Researcher: What is the target, and how does the starting design sit on it?

The target is a cell wall hydrolase SleB domain-containing protein from Bacillales: MAIGDPLTSKSQLYGRDSVDLLARTLYGETRGDSTSRVAVAYVIMNRKNNSTYYEFKNTNTVEAVVLDPGKFSCFNDGDPNLDDVLRPDTSGPQWKNCVNVAANLSSFSNPIADKCFYNTNTRFAQRSYTQNGKLYYNFPGGNTVVVSSKISIGEHMFFNYVM

The starting design is a 73-residue minibinder: DYAAGIARFSPRQRRRLREYMREYAHLYGYDAGRLTPDQYRFVLKKAAYALLTSERDDGDPSALQAFYRRFFE

Modelled complex:
Amino acid sequence: MAIGDPLTSKSQLYGRDSVDLLARTLYGETRGDSTSRVAVAYVIMNRKNNSTYYEFKNTNTVEAVVLDPGKFSCFNDGDPNLDDVLRPDTSGPQWKNCVNVAANLSSFSNPIADKCFYNTNTRFAQRSYTQNGKLYYNFPGGNTVVVSSKISIGEHMFFNYVM
Amino acid sequence: DYAAGIARFSPRQRRRLREYMREYAHLYGYDAGRLTPDQYRFVLKKAAYALLTSERDDGDPSALQAFYRRFFE
């Protein structure tokens, strides 16, 4: 199986090479925003290597991280980017950059340290608030957490929260 | 009993829970049609937590919050 091979369904993603899976994830998550692409790749690696957060404790492969249900919207049914991540334009510069970052990630400095979470700057602002000197983040699903660290890169906010 | 708690979720939350449970079973190499009780609990906890930390608005989270607190905290 070659990197970027056209697929017809999400079920065909399982068992694919880690570089291929990472590149597809970057392609879907960082559409024209190449500034944050390395940072998103490092989120994926931080989740892979993380033992702090319950939700990432058993995600020890790139596959387990990127195919973690609901974590990356580009893999959601009905998402406008799903067709593109299944059938990327492999001759295009955006795909080629995603492959280069995925294949050579260790050659790029990690701009986010140990951060495991991100959203757009706009969404982060909409879902966070300060109370009693603490910054809170509300997941729409119902979990509310205290932000312990954050950094904005490109159009995205990268953060951790207190367990 | 898990079923009684899940019955209180919104229709979108229940649909999403089923989808996530199938996906987690597949991701961890379990037979989705024959989960052991320990595998079922693991998959259910993963799926329920994924709903709680979701960026999707699938409806009022209070039944989901109560379910997770009762069975997994």
């Amino acid at each position: 199986m070659a990197i970027g091979d056209p697929l017809t369904s999400k079920s065909q993603l399982y068992g694919r090479d880690s570089v291929d899976l990472l590149a597809r994830t970057l392609y879907g998550e960082t559409r024209g925003d190449s500034t944050s692409r390395v940072a998103v790749a490092y989120v994926i690696m931080n989740r892979k290597n993380n033992s702090t957060y319950y939700e990432f404790k058993n995600t020890n492969t790139v596959e387990a991280v990127v195919l973690d249900p609901g974590k990356f919207s580009c893999f959601n049914d009905g998402d406008p980017n799903l067709d593109d991540v299944l059938r990327p334009d492999t001759s295009g510069p955006q795909w080629k950059n995603c492959v280069n970052v995925a294949a050579n990630l260790s050659s790029f400095s990690n701009p986010i340290a140990d951060k495991c979470f991100y959203n757009t700057n706009t969404r982060f602002a909409q879902r966070s608030y300060t109370q009693n000197g603490k910054l809170y983040y509300n997941f729409p699903g119902g979990n509310t957490v205290v932000v312990s660290s954050k950094i904005s890169i490109g159009e995205h906010m990268f953060f951790n929260y207190v367990m | 009993d898990y079923a009684a708690g899940i019955a209180r979720f919104s229709p979108r939350q229940r649909r999403r829970l089923r989808e996530y449970m199938r996906e987690y079973a597949h991701l961890y190499g379990y037979d989705a049609g024959r989960l052991t009780p320990d595998q079922y609990r693991f998959v259910l906890k993963k799926a329920a937590y994924a709903l709680l930390t979701s960026e999707r608005d699938d409806g009022d989270p209070s039944a989901l919050q109560a379910f997770y607190r009762r069975f997994f905290e």

Modeller: All the structures and binding outcomes here are computed predictions, not measurements. The binder's second helix lies against target Y14, N58 and the stretch from L67 to K71. Its third helix meets target Y54 and E55. The end of that helix, the following loop and the fourth helix gather around target G141 to N143, while the binder's own E55 reaches target R127.

Researcher: What does K45R, in the third helix, do?

Modeller: The modelled interface is about the same, so the starting design remains the incumbent. Arginine keeps the positive charge and rests against target Y54 as lysine does. Elsewhere, binder K46 and Y49 gain hydrogen bonds while binder E55 loses its bonds to target N119 and Y137, with no net benefit.

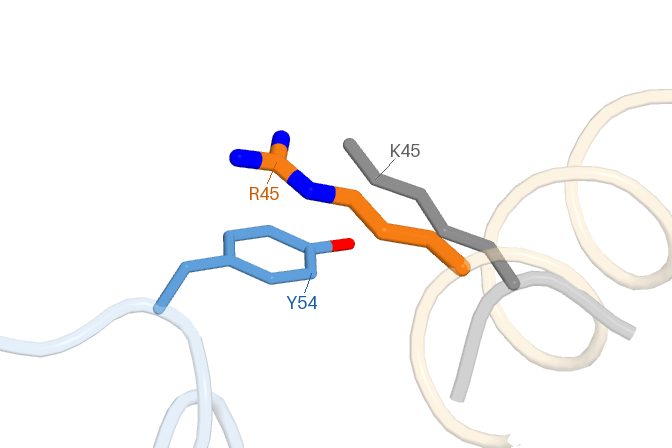
K45R beside target Y54, with the old side chain gray, the new one orange and target residues blue. Throughout, dashed lines are the polar contacts of just the one model drawn; the text follows the consensus of the predictions, so the two can differ.

Researcher: And P61T, in the fourth helix?

Modeller: This variant is expected to be a weaker binder. Proline sits against target G142, and with threonine there is no reliable placement of the binder. The compact, rigid ring may suit a close approach to glycine.

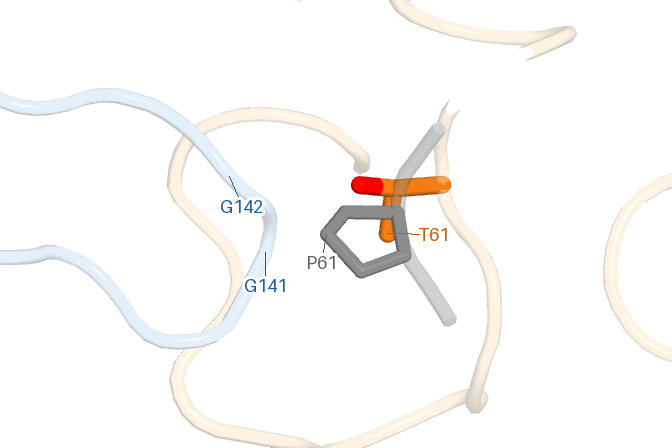
P61T with target G141 and G142.

Researcher: What about P61Q?

Modeller: The modelled interface deteriorates sharply, and the binding arrangement is again uncertain. Both substitutions remove the ring that touches target G142 and loosen the backbone. Glutamine's longer polar side chain may be harder still to accommodate.

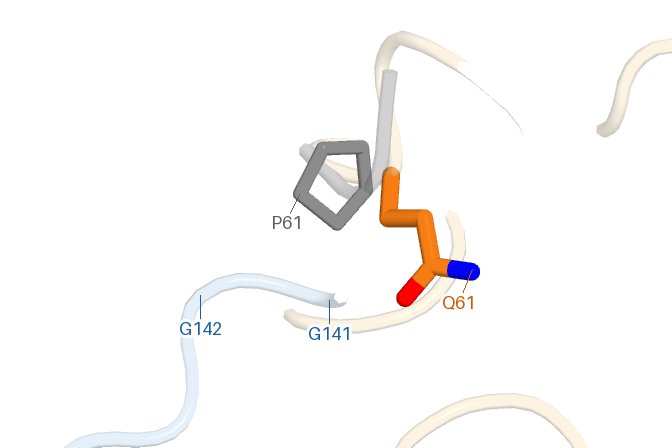
P61Q near target G141 and G142.

Researcher: How does L27R fare in the second helix?

Modeller: It is predicted to be harmless, but no advance on the incumbent. Leucine lies against target L67. Arginine instead contacts target A64 and D68 and hydrogen-bonds to the A64 backbone, which plausibly makes up for the lost hydrophobic contact.

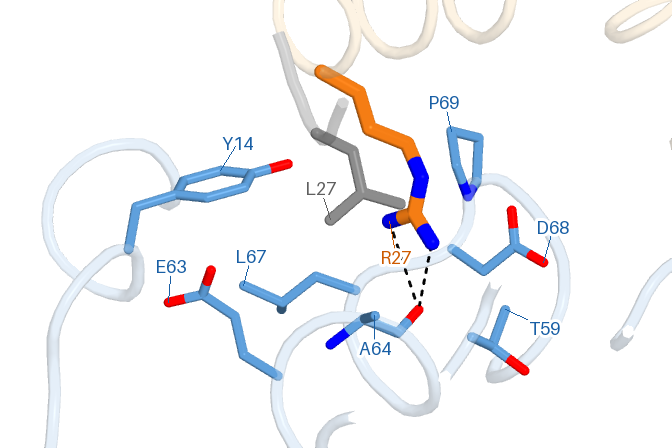
L27R among target residues including A64, L67 and D68.

Researcher: What happens with Q65E, in the fourth helix?

Modeller: A much weaker binder is expected. Glutamine hydrogen-bonds to the backbone of target G142, whereas the glutamate variant finds no dependable pose. Glutamate is similar in shape but normally cannot donate a hydrogen bond, so a backbone carbonyl would be a poor partner for it.

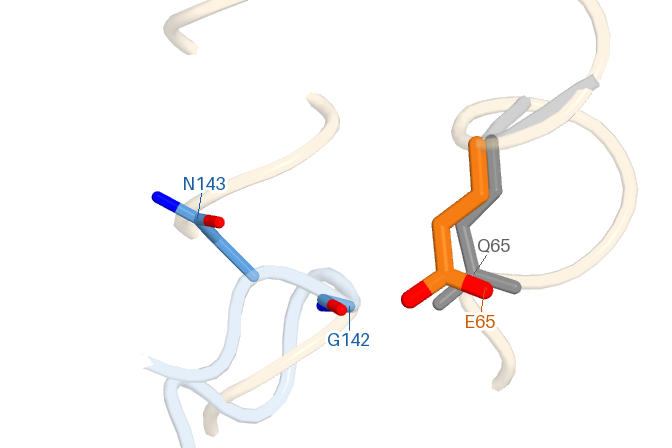
Q65E laid onto the earlier design's pose, with target G142 and N143.

Researcher: And Y68F, further along that helix?

Modeller: The modelled interface holds roughly steady, and the incumbent stays. Tyrosine only grazes target Y54, while phenylalanine packs against it. Binder Y49 also gains a hydrogen bond to target N143, but binder Y20, L52 and T53 give up some packing. The hydroxyl appears dispensable.

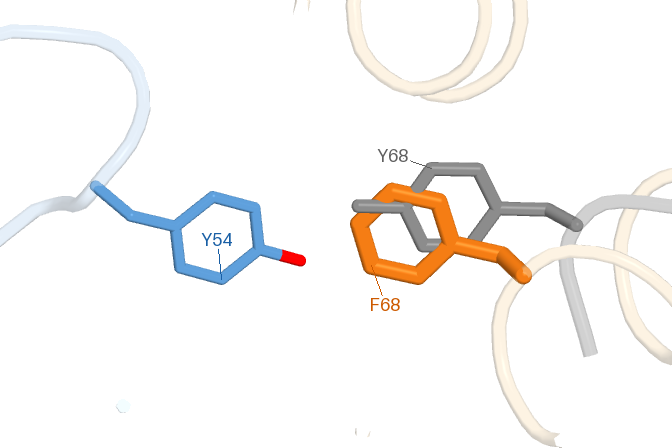
Y68F beside target Y54.

Researcher: Back in the third helix, what does K46Q do?

Modeller: It is predicted to be harmful. Lysine lies along target Y54 and hydrogen-bonds to the backbone of target E55. The glutamine variant cannot be positioned with confidence, perhaps because it lacks lysine's reach and charge.

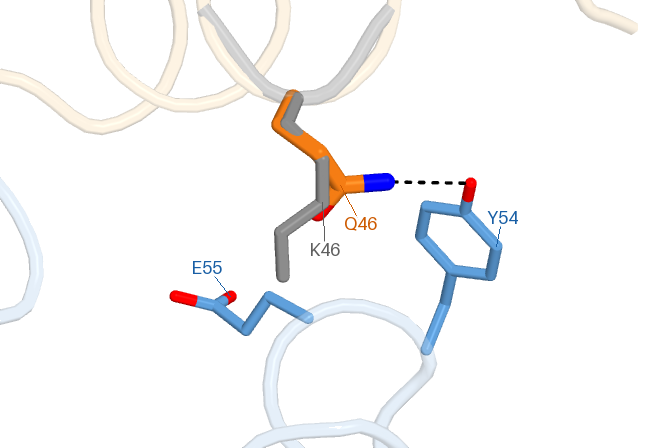
K46Q with target Y54 and E55.

Researcher: How about K46W?

Modeller: The modelled interface deteriorates here too, with no trustworthy pose. Tryptophan offers a broad surface but no flexible, charged tip for the backbone of target E55. Together, the two substitutions suggest that this site suits a long, positive hydrogen-bond donor.

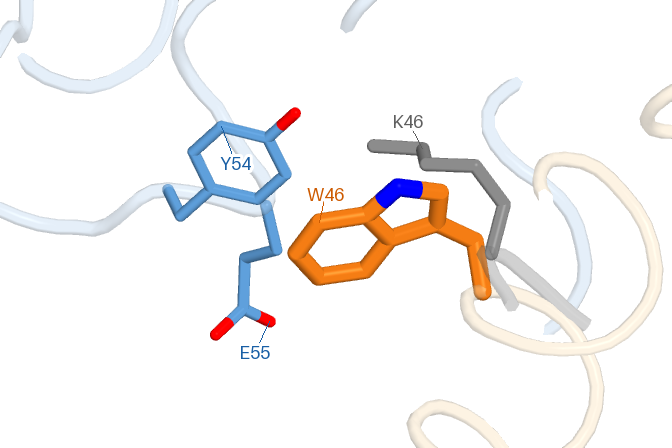
K46W with target Y54 and E55.

Researcher: And tryptophan in the second helix, L27W?

Modeller: That is predicted to be very harmful. Leucine's fit against target L67 gives way to an unresolved arrangement. Since long but flexible arginine is tolerated, the likely difficulty is the broad, rigid ring.

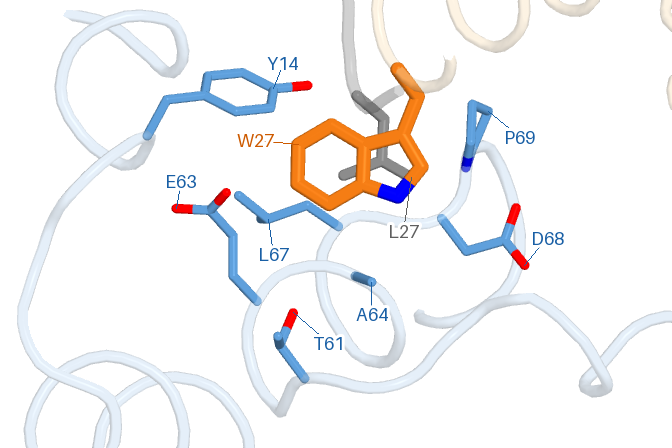
L27W among target residues including E63, A64 and L67.

Researcher: What does Q65G give?

Modeller: An expected weaker binder, whose placement is doubtful. Glycine has no side chain to make glutamine's hydrogen bond to target G142, and it may also destabilize the fourth helix.

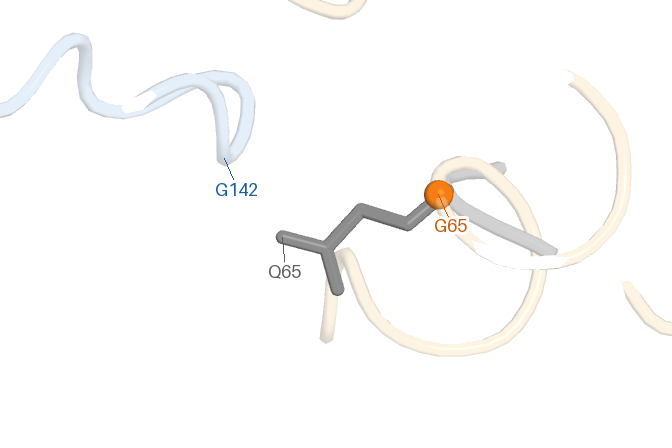
Q65G beside target G142.

Researcher: What about E55L, in the binder's loop after the third helix?

Modeller: The modelled interface deteriorates. This glutamate forms a salt bridge with target R127 and hydrogen bonds with target N119 and Y137. Leucine's side chain can make none of these, which probably explains why no convincing pose emerges.

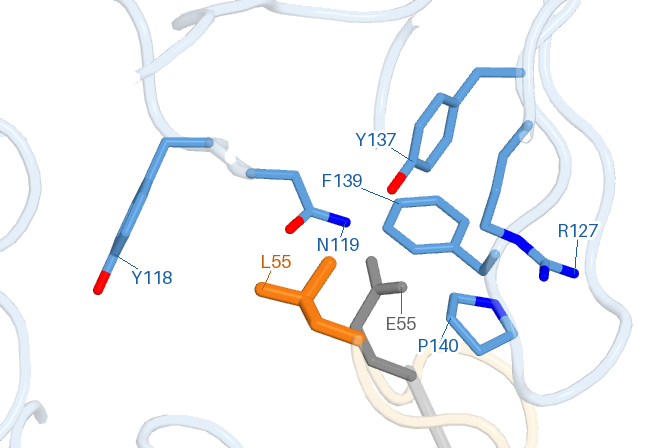
Binder E55L among target residues including N119, R127 and Y137.

Researcher: And its neighbour, with R56P?

Modeller: The variant is expected to be a far weaker binder. Arginine touches target N76, but with proline the complex is poorly defined. That contact alone hardly explains so large a drop. Proline also removes the backbone NH and may distort a loop that runs beside target G141.

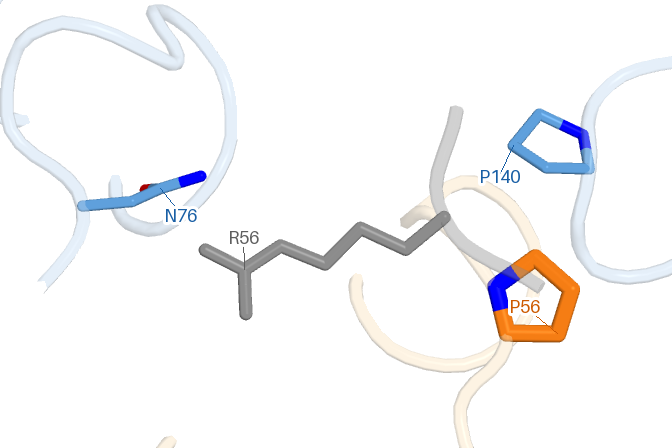
R56P with target N76 and P140.

Researcher: How does Y49R fare, in the third helix?

Modeller: The modelled interface improves, and this variant becomes the incumbent. Like tyrosine, arginine packs against target Y54 and E55 and hydrogen-bonds to target Y161, but it adds a salt bridge with target E55. Supplying a complementary charge while keeping the old contacts is the likely advantage. Binder K46 also gains a hydrogen bond to the backbone of target K57, and binder T53 now touches target E55.

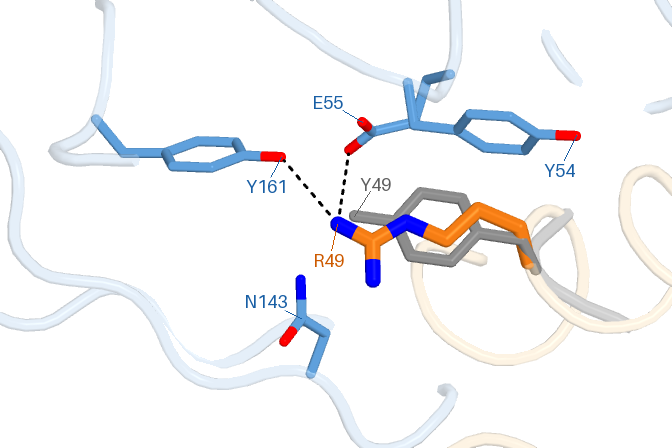
Y49R with target Y54, E55, N143 and Y161.

Researcher: With R49 in place, what does the loop substitution S54D do?

Modeller: It is predicted to do considerable harm. Binder S54 makes a backbone-to-backbone hydrogen bond with target G141, and the aspartate variant has no reliable pose. Aspartate could in principle make the same bond, so the contacts do not explain the result. Its charge or extra size may be unwelcome so close to the target's backbone.

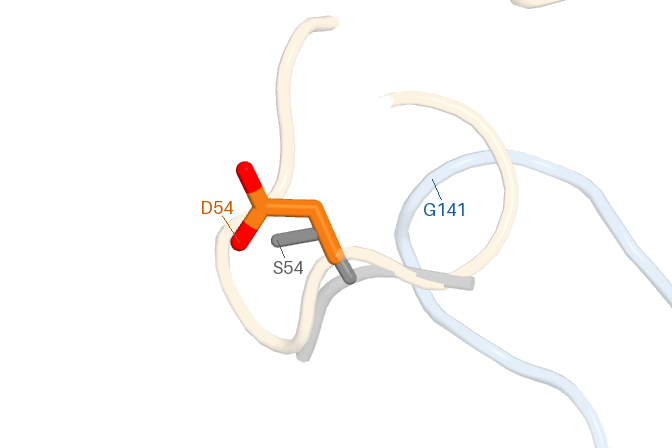
S54D beside target G141.

Researcher: And Q65L?

Modeller: It is expected to be a weaker binder than the incumbent. Leucine merely brushes target G142, where glutamine makes a hydrogen bond. Binder L52 also loses its packing against G142, and binder T53 against target E55. Glutamate, glycine and leucine all lack a side-chain donor, which suggests that this is what the position needs.

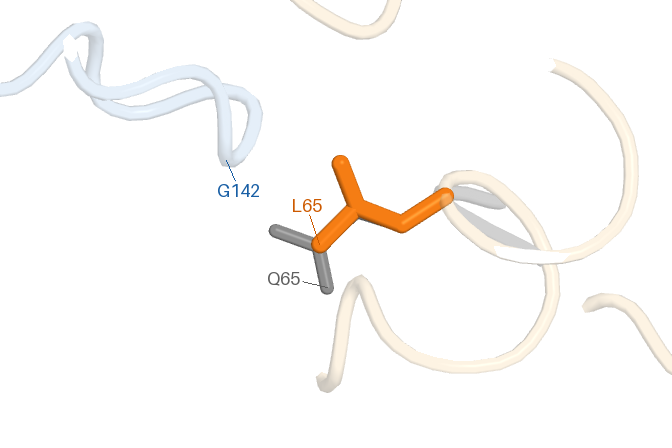
Q65L beside target G142.

Researcher: What about E55D in the binder's loop?

Modeller: The modelled interface is essentially unchanged, so the incumbent stands. The shorter aspartate keeps the salt bridge with target R127 but drops the hydrogen bonds to target N119 and Y137. Set beside the leucine result, this implies that the charge matters more than those bonds.

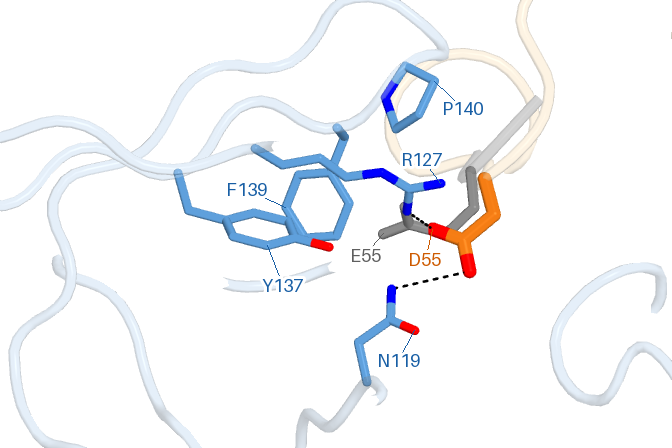
Binder E55D among target residues including N119, R127 and Y137.

Researcher: How does K45Q compare?

Modeller: It is predicted to be neutral and is not carried forward. Glutamine keeps lysine's packing against target Y54 and adds a hydrogen bond to it, without evident benefit. The positive charge seems unnecessary here.

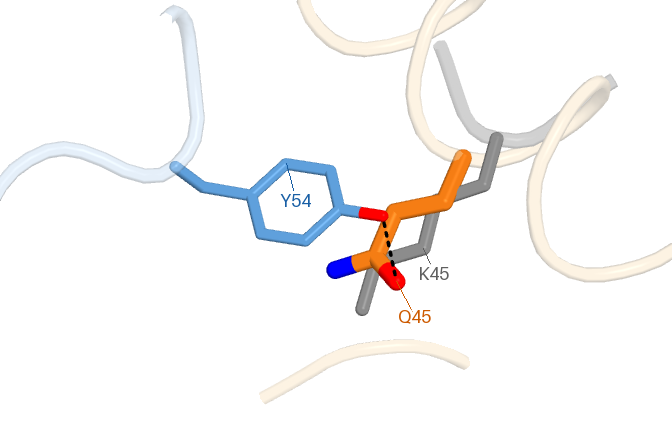
K45Q beside target Y54.

Researcher: And K45E?

Modeller: This variant is expected to be a much stronger binder, and it takes over as the incumbent. Where lysine rests on target Y54, glutamate packs against target K57 and forms a salt bridge with it. Binder Y68 and E73 now pack against Y54. There are losses too: binder K46 no longer packs on Y54, nor L52 on target G142, and binder E55 loses its hydrogen bond to target N119. Since arginine and glutamine make little difference, the negative charge facing K57 is the probable source of the gain.

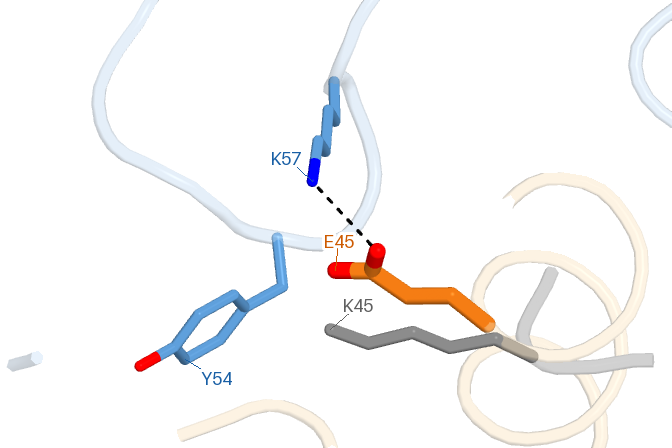
K45E with target Y54 and K57.

Researcher: What does E73D do, at the binder's C-terminus?

Modeller: The modelled interface deteriorates severely, so the incumbent is kept. Glutamate packs against target Y54, whereas aspartate hydrogen-bonds to it instead, and binder E45 loses its packing against target K57. The charge is the same, so glutamate's extra length may help hold this region together, though these small shifts do not fully account for the drop.

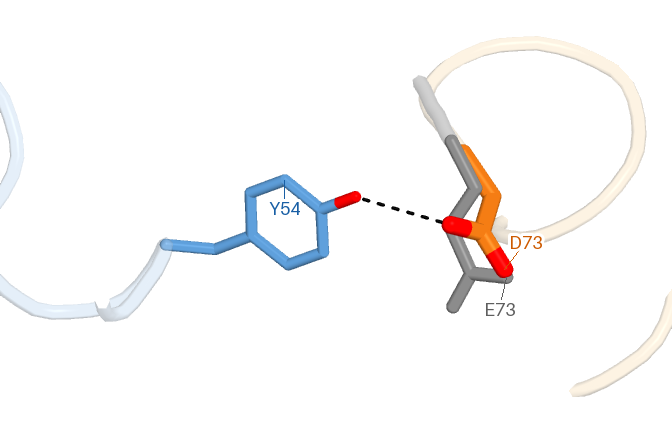
E73D beside target Y54.

Researcher: Which design is best overall?

Modeller: The one carrying Y49R and K45E. It is expected to be a far stronger binder than the starting design, and its interface is predicted with confidence.

Its sequence is: DYAAGIARFSPRQRRRLREYMREYAHLYGYDAGRLTPDQYRFVLEKAARALLTSERDDGDPSALQAFYRRFFE

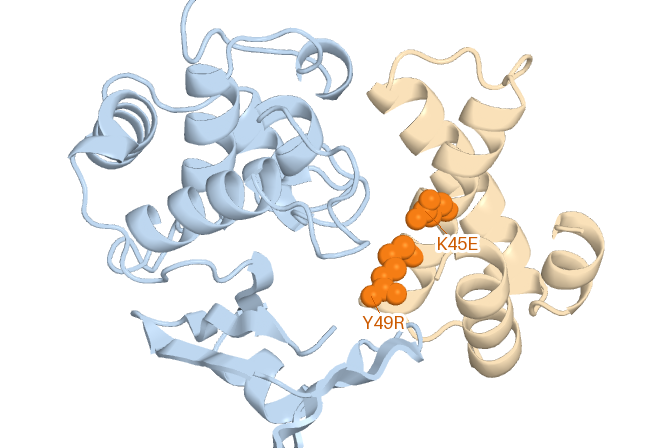
The final complex, with the target pale blue, the binder pale orange and the side chains of the Y49R and K45E substitutions as orange spheres.

Researcher: What does this target want from a binder?

Modeller: The predictions favor matched charges along the third helix and its loop: glutamate at binder position 45 for target K57, arginine at 49 for target E55, and either acid at 55 for target R127. They also favor lysine at 46, bonding to the target's backbone, and full-length glutamate at 73 against target Y54, where either tyrosine or phenylalanine serves at binder position 68.

Around target G141 to N143, the modelled interface relies largely on backbone hydrogen bonds, made by binder L52, S54 and R56. Here the predictions favor keeping that loop intact, with proline at 61 and glutamine's side-chain donor at 65. In the second helix, leucine or flexible arginine suits position 27. Binder Y20, Y24 and Y28 add aromatic contacts, though no variant tests them.

The predictions argue against tryptophan at 27, replacing the lysine at 46, aspartate at 54 or 73, a hydrophobic residue at 55, proline at 56, and giving up P61 or Q65. An added hydrogen bond is not enough by itself, and the predicted gains come where a new charge meets an opposite one on the target.